Biochemist: A phenylalanine sits on one strand of our target, a transport-associated OB type 2 domain-containing protein. The binder is a 63-residue minibinder.

The target sequence is MNRGNIEQVGSPLELYKSPRNLFVAGFIGSPKMNFVTGAYAQNLGADTIGVRPEHVLLSTESGDWQGRVNHAEHLGSDTFLHIEADGIGAITARGTGDFPARAGDTVYMTPDKNRIHKFNEKGTAIQ

The binder starts as HNYGSLSRKERERLLEILLRIFEALAKLYREAERRGASEELTNRIAFMAWRTDRAMEEVEAAQ

In silico complex, binder last:
């Protein structure tokens, strides 16, 4: 269904901004893999690492990453937290239904080291 | 790449191309899932889609 006003229909840039945001959320979100680059990935010998939301270990006390919950999504019996992780970026993690975190809360995250996927600069999986 | 050297028209054309690539990758991802493709294949497609989305953000930020 088209949602544009006249200006949005006639402007490729506005169409890209609006639909692209929805595409990213719908495609990369639940239960899509988180991707992390930079020093954290480099310390693991990779250009990029991937970890699925259910393999991000959540804690209220400690972890490899610290961030703030932007919002929570309830999908059936699962709760997915959308977190802005300091120095890492946007992370989605699956919490239990009773994990005590709400929007604005500080949480800690640790990717399960046995479930990390590593990629080189070309996007090829490596060990 | 230095996207700031591109004209507005060039950036808009690049964004249009990148969006088409992203849409194709999204279709490919869903078809691979539907067919029961390996986790390795679906993860690689998701990675390519993520790289394309990051590129679109970079082109937009250059404006």
């Amino acid at each position: 269904m088209n949602r544009g006003n006249i200006e949005q229909v006639g402007s490729p840039l506005e169409l890209y901004k609006s639909p692209r945001n929805l595409f990213v959320a719908g495609f990369i979100g639940s239960p899509k893999m988180n991707f992390v680059t930079g020093a954290y990935a480099q310390n693991l010998g990779a250009d990029t690492i991937g970890v699925r939301p259910e393999h991000v270990l959540l804690s209220t006390e400690s972890g490899d990453w610290q961030g703030r919950v932007n919002h929570a999504e309830h999908l059936g019996s699962d709760t997915f937290l959308h977190i802005e992780a300091d120095g890492i970026g946007a992370i989605t993690a699956r919490g239990t239904g009773d994990f005590p975190a709400r929007a604005g809360d500080t949480v800690y995250m640790t990717p399960d080291k046995n479930r990390i996927h590593k990629f080189n600069e070309k996007g090829t999986a490596i060990q | 790449h230095n996207y700031g050297s591109l004209s507005r028209k060039e950036r808009e054309r690049l964004l249009e191309i990148l969006l088409r690539i992203f849409e194709a990758l999204a279709k490919l991802y869903r078809e691979a899932e539907r067919r029961g493709a390996s986790e390795e294949l679906t993860n690689r497609i998701a990675f390519m889609a993520w790289r394309t989305d990051r590129a679109m953000e970079e082109v937009e930020a250059a404006q």

Structural biologist: All the structures and outcomes we discuss are computed, and none is measured. Each step is judged against the current lead, which at first is that starting sequence.

Biochemist: The first replacement is Ala46→Gly, in the binder's second helix. What does the alanine touch?

Structural biologist: We can't say, because the starting design has no reliable placement on the target. The replacement is predicted to be harmful, and the placement stays uncertain. Glycine tends to destabilize helices, which may be the cost.

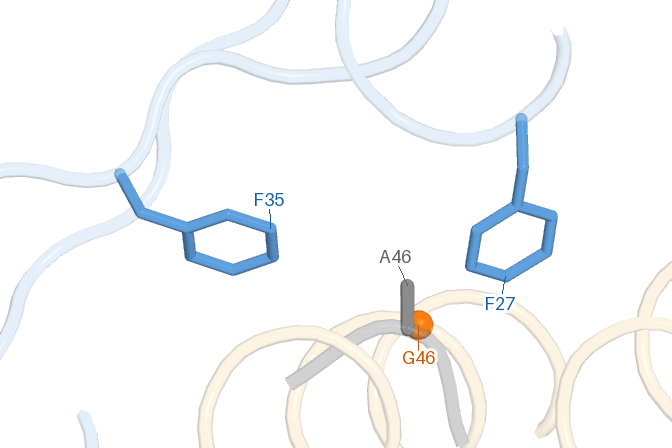
Binder Ala46→Gly near target Phe27 and Phe35, with the old side chain gray, the new one orange and target residues blue. Only one of the repeated predictions is pictured each time, with dashes for its possible hydrogen bonds; only those that persist from model to model count as bonds in the text.

Biochemist: What about Glu16→Asp and Glu23→Ile in the first helix, with Arg44→Leu in the second?

Structural biologist: None of the original residues has a known partner. The combination is predicted to be harmful. It yields no dependable pose either, so contacts cannot tell us why.

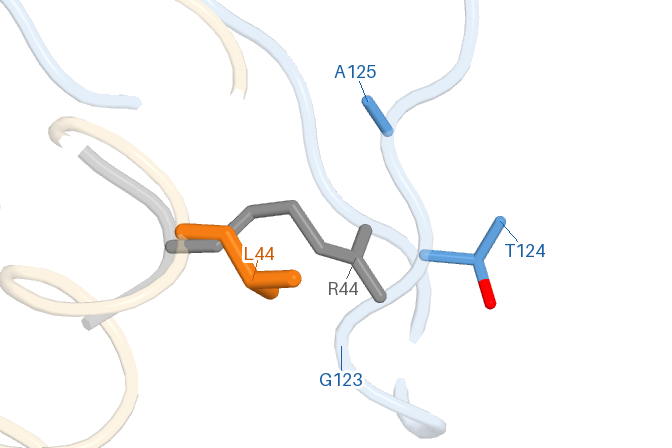
Binder Arg44→Leu near target Gly123, Thr124 and Ala125.

Biochemist: And Leu19→Glu, in the first helix?

Structural biologist: The leucine's partners are likewise unknown. Glutamate is predicted to be harmful, with the docking still unresolved. If this position needs to be buried, a charge would be costly, but that is an inference.

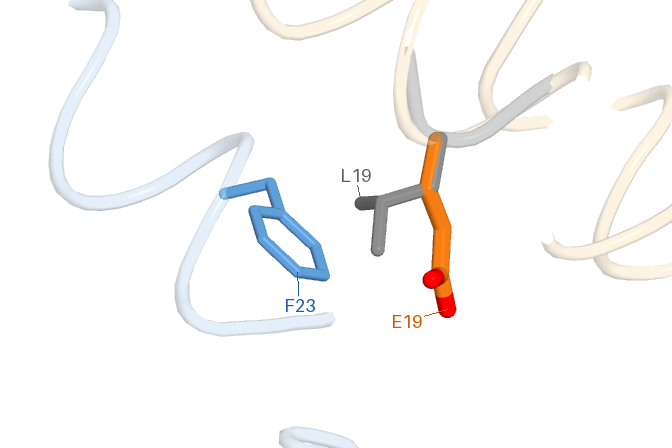
Binder Leu19→Glu near target Phe23, with the old binder laid onto the new pose.

Biochemist: How does Asn43→Glu fare in the second helix?

Structural biologist: The asparagine has no established contacts, and replacing it is predicted to be harmful. The side chain becomes longer and charged, but without a trustworthy pose I can't say which matters.

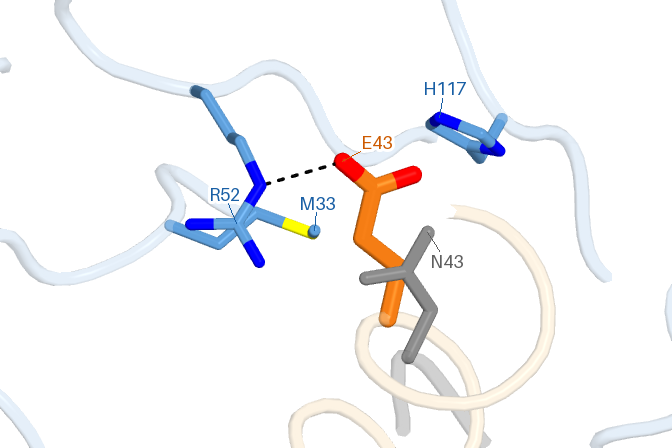
Binder Asn43→Glu near target Met33, Arg52 and His117.

Biochemist: Suppose Arg44→Leu comes alone.

Structural biologist: We still can't assign the arginine a partner. By itself, too, the replacement is predicted to be harmful. No clear binding mode emerges to explain it, and the starting sequence remains the current lead.

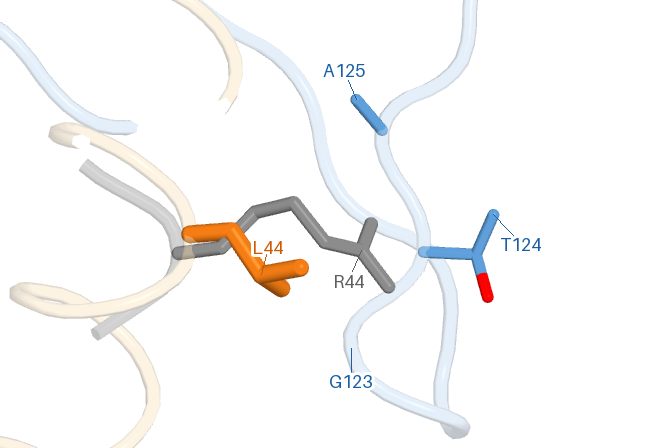
Binder Arg44→Leu alone, near target Gly123, Thr124 and Ala125.

Biochemist: Next comes Phe22→Tyr in the first helix, with Phe47→Leu and Asp53→Lys in the second.

Structural biologist: The old contacts are again uncertain. This step is predicted to be very helpful, and all three replacements enter the current lead. There is now a credible pose, with binder Leu47 nestled against target Phe35, Phe119 and Gly123. Binder Tyr22 and Lys53 hold no consistent contact at this stage. Leucine may fit that hydrophobic patch better than a rigid ring, though the step doesn't isolate its contribution.

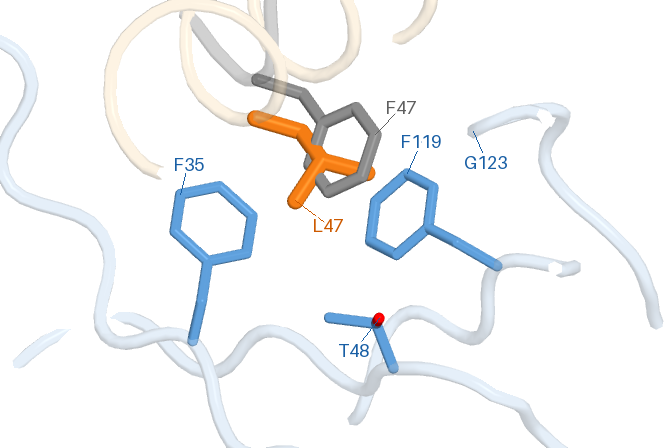
Binder Phe47→Leu with target Phe35, Thr48, Phe119 and Gly123.

Biochemist: Then Glu23→Arg, Leu47→Tyr and Arg54→Ser?

Structural biologist: Binder Glu23 has no regular partner, Leu47 occupies that patch, and Arg54 grazes target Thr37. The prediction is that this set is harmful. Tyrosine keeps the leucine's partners and adds target Thr48, Arg23 brushes target Phe27 and Ile28, and Ser54 loses touch. The binder shifts, and despite new contacts elsewhere, its Arg51 loses a salt bridge to target Asp47 and a hydrogen bond to the backbone of target Glu121. A ring at position 47 may be too bulky, which would also fit the earlier phenylalanine.

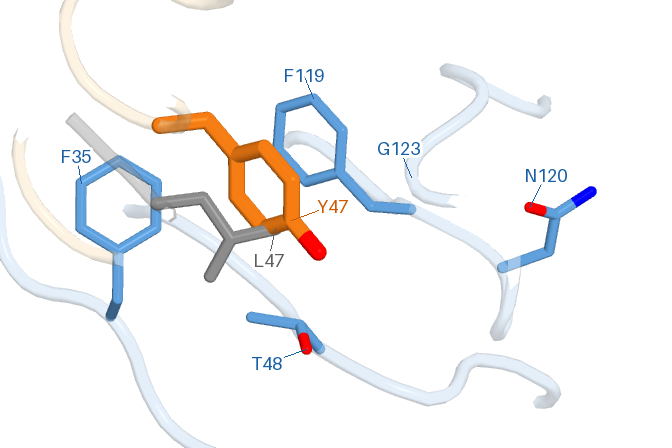
Binder Leu47→Tyr with target Phe35, Thr48, Phe119, Asn120 and Gly123.

Biochemist: What does Ser38→Pro do in the binder's loop?

Structural biologist: The serine makes no lasting contact with the target. Proline is predicted to be harmless, but is not carried forward. It finds no partner either, and the loop apparently tolerates its rigidity.

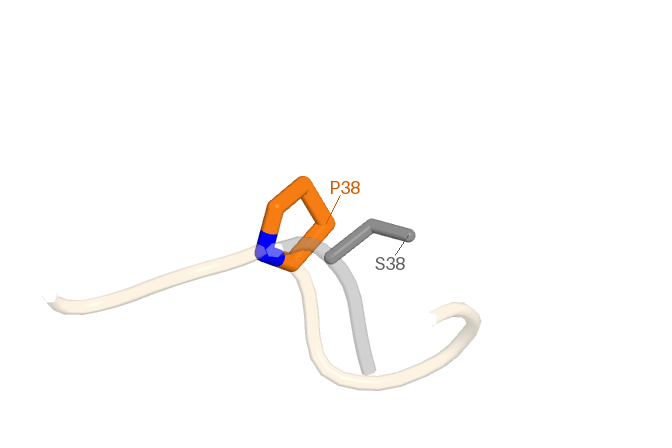
Binder Ser38→Pro, with no target residue close enough to draw.

Biochemist: And Lys9→Arg, early in the first helix?

Structural biologist: That lysine doesn't engage the target. The swap is predicted to be harmless, and the current lead stays as it is. Arginine preserves the positive charge and also stays out of the interface, so little effect makes sense.

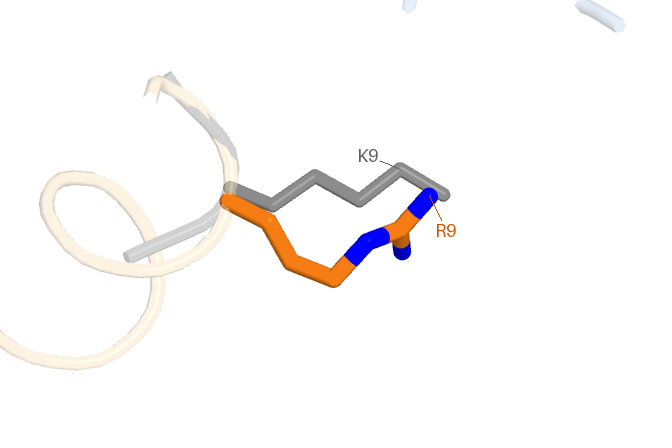
Binder Lys9→Arg, with the old binder laid onto the new pose and no target residue close enough to draw.

Biochemist: Now Lys9→Arg returns with Asn43→Ala and Glu60→Ile.

Structural biologist: Of these, only binder Asn43 has a steady partner, target Phe119. Together they are predicted to be helpful, and all join the current lead. Ala43 rests against target Met33 and His117, Ile60 meets target Tyr16, and Arg9 remains free. Target Arg52 gains a hydrogen bond from binder Tyr29 and a salt bridge with binder Glu33, while binder Glu39 pairs with target Arg115. Binder Ala46 leaves target Pro31. A small side chain at 43 may let the helix settle closer, but the replacements share the credit.

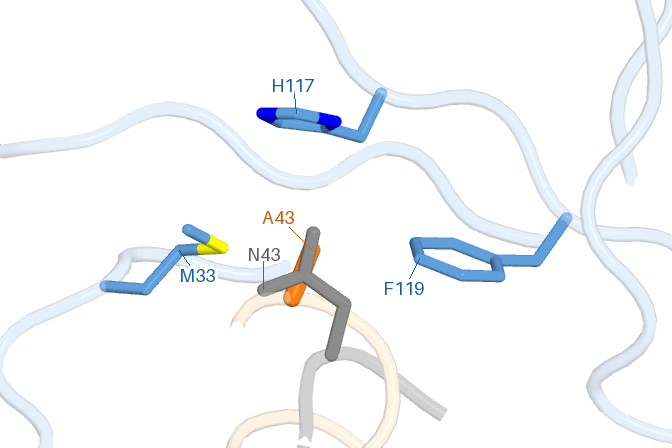
Binder Asn43→Ala with target Met33, His117 and Phe119.

Biochemist: What happens with Tyr29→Leu, Glu39→Asp and Ala49→Trp?

Structural biologist: Binder Tyr29 lies against target Pro31 and hydrogen-bonds to target Arg52, Glu39 pairs with target Arg115, and Ala49 just reaches target Pro31. This trio is predicted to be harmful. Leu29 keeps only the proline contact. Asp39 turns to target Arg52 and His117, and Trp49 covers target Gly29, Ser30 and Pro31. The pose moves, breaking binder Glu33's salt bridge, binder Glu40's contact with target Ala125 and binder Ala46's with target Met33. The large tryptophan may gain its contacts by displacing others, though any of the replacements could contribute.

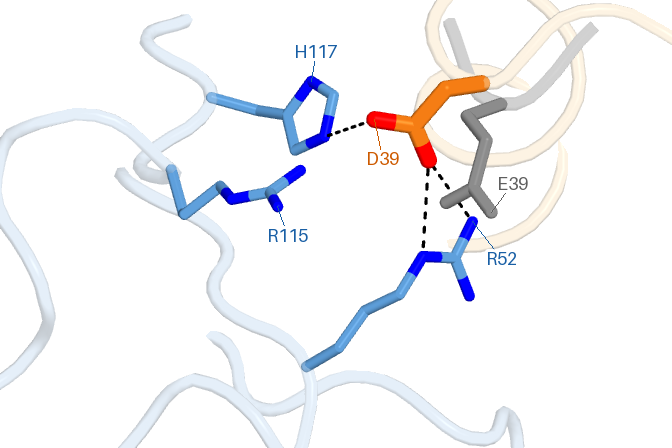
Binder Glu39→Asp with target Arg52, Arg115 and His117.

Biochemist: How about Glu33→Ser, Ala43→Leu and Arg44→Lys?

Structural biologist: Binder Glu33 pairs with target Arg52, Ala43 sits on target Met33 and His117, and Arg44 skims target Phe119 and Gly123. Changing them together is predicted to be harmful. Serine loses the salt bridge, leucine adds target Phe119, and lysine lightly touches target Lys122 through Thr124. As the binder shifts, its Glu39 switches to target Arg52, its Tyr29 loses the hydrogen bond, and its Ala46 leaves target Met33. Either the lost charge pair or crowding at 43 is a plausible cause.

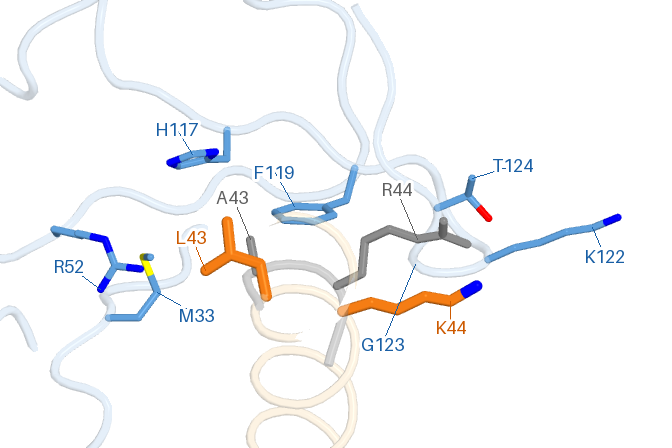
Binder Ala43→Leu and Arg44→Lys with target Met33, Arg52, His117, Phe119 and Lys122 through Thr124.

Biochemist: And Ile60→Val, near the end of the second helix?

Structural biologist: The isoleucine leans on target Tyr16. Shortening it is predicted to be harmless, although the current lead keeps isoleucine. Valine loses that contact, while binder Ala46 regains target Pro31. The tyrosine contact therefore seems dispensable, or easily compensated.

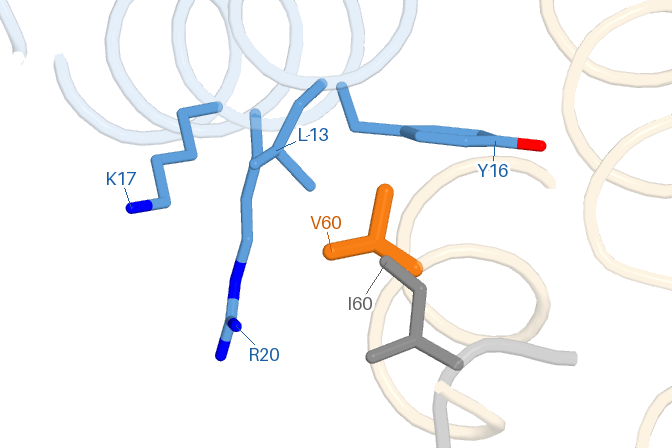
Binder Ile60→Val near target Leu13, Tyr16, Lys17 and Arg20.

Biochemist: Consider Arg8→Val, Tyr29→Leu and Lys53→Phe.

Structural biologist: Binder Arg8 and Lys53 have no stable partners, while Tyr29 touches target Pro31 and Arg52. The step is predicted to be harmful. Val8 and Phe53 find nothing steady to hold, and Leu29, lacking a hydroxyl, retains only the proline. The pose changes, giving binder Arg51 a hydrogen bond to the backbone of target Asn120 but pulling binder Glu40 and Ala46 off target Ala125 and Met33. Those losses also accompanied the earlier Tyr29→Leu, so the ring may help seat the binder, although it is never replaced alone.

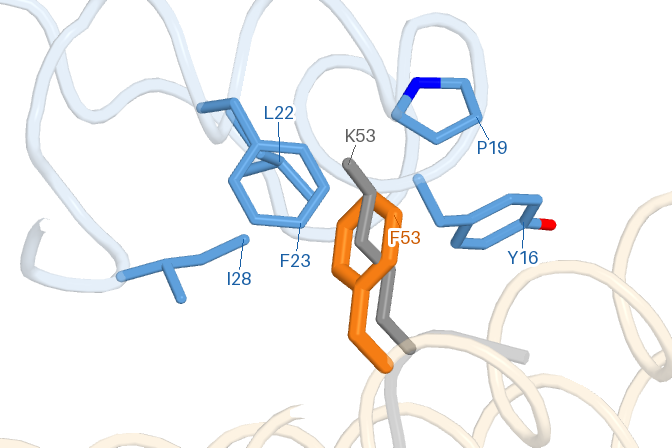
Binder Lys53→Phe near target Tyr16, Pro19, Leu22, Phe23 and Ile28.

Biochemist: What of Glu39→Ile by itself?

Structural biologist: The glutamate forms a salt bridge with target Arg115. Isoleucine here is predicted to be harmful. It lies against target His117, and the shifted binder gains a hydrogen bond from its Arg44 to the backbone of target Gly123. Those gains probably cannot make up for removing a negative charge beside the target's arginines.

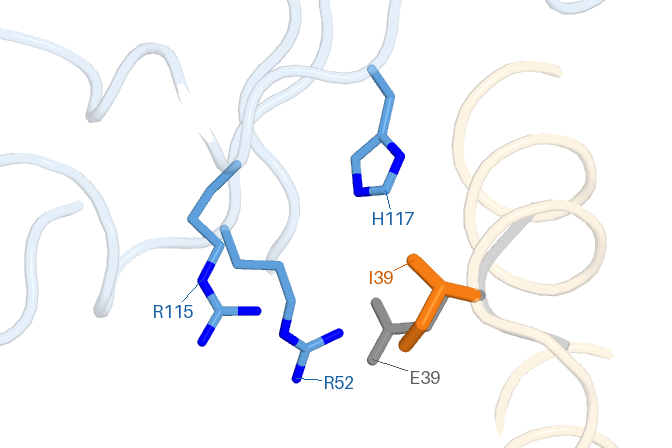
Binder Glu39→Ile with target Arg52, Arg115 and His117.

Biochemist: And Thr42→Val, in the second helix?

Structural biologist: The threonine has no persistent target contact. Valine is predicted to be helpful and becomes part of the current lead. It only grazes target Arg52, but binder Glu39 moves from target Arg115 to that arginine, and binder Arg44 hydrogen-bonds to the backbone of target Gly123. Binder Tyr29 gives up its hydrogen bond, which therefore seems inessential. Trading a hydroxyl for a methyl may improve local packing, though valine's own contact explains little.

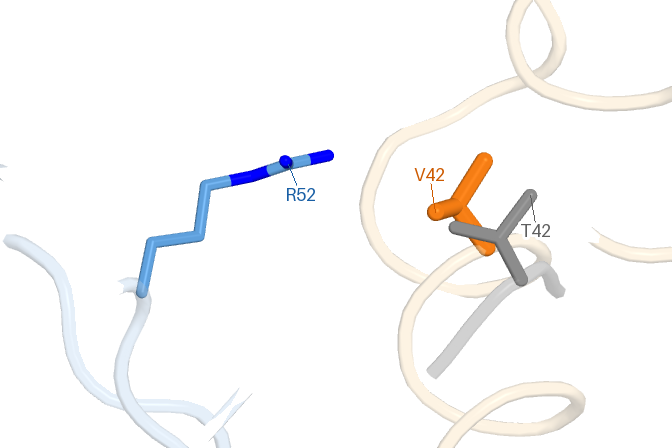
Binder Thr42→Val beside target Arg52.

Biochemist: Which design comes out best overall?

Structural biologist: The one carrying Lys9→Arg, Phe22→Tyr, Thr42→Val, Asn43→Ala, Phe47→Leu, Asp53→Lys and Glu60→Ile. It is predicted to bind far better than the start, with a confidently modelled interface.

Its sequence is HNYGSLSRRERERLLEILLRIYEALAKLYREAERRGASEELVARIALMAWRTKRAMEEVIAAQ

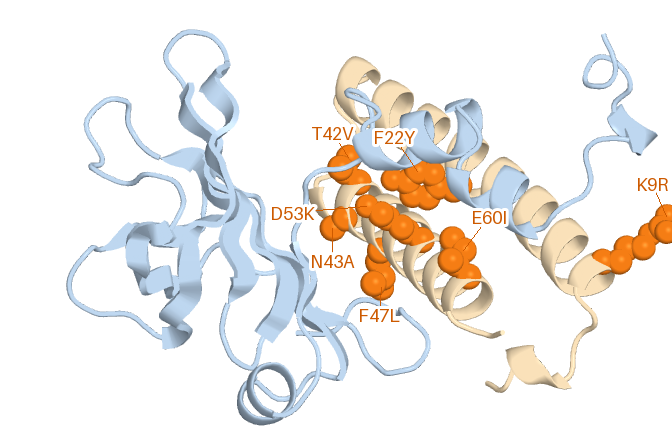
The whole final complex, with the target pale blue, the binder pale orange and side chains that differ from the start as orange spheres.

Biochemist: So what does this target want from a binder?

Structural biologist: The predictions favor a hydrophobic center around target Phe35, contacted by binder Ala46, Leu47 and Trp50. Leucine suits position 47, which also meets target Phe119. Alanine suits 43, against target Met33 and His117, and valine is preferred to threonine at 42.

The binder's first helix extends the surface. Its Leu15 meets target Leu15, its Leu19 and Tyr22 meet target Val24, and its Tyr29 covers target Pro31. In this design binder Tyr22 also hydrogen-bonds to target Ser30.

Around that center, the predictions favor complementary charges, with binder Glu33 and Glu39 facing target Arg52 and binder Arg51 facing target Asp47. Binder Arg44 reaches the backbone of target Gly123.

They disfavor isoleucine at 39 and, in the uncertainly docked starting design, glycine at 46, glutamate at 19 or 43, and leucine at 44. Extra bulk at 43, 47 or 49 also looks best avoided, though that evidence comes from combined replacements that add local contacts while shifting the whole binder.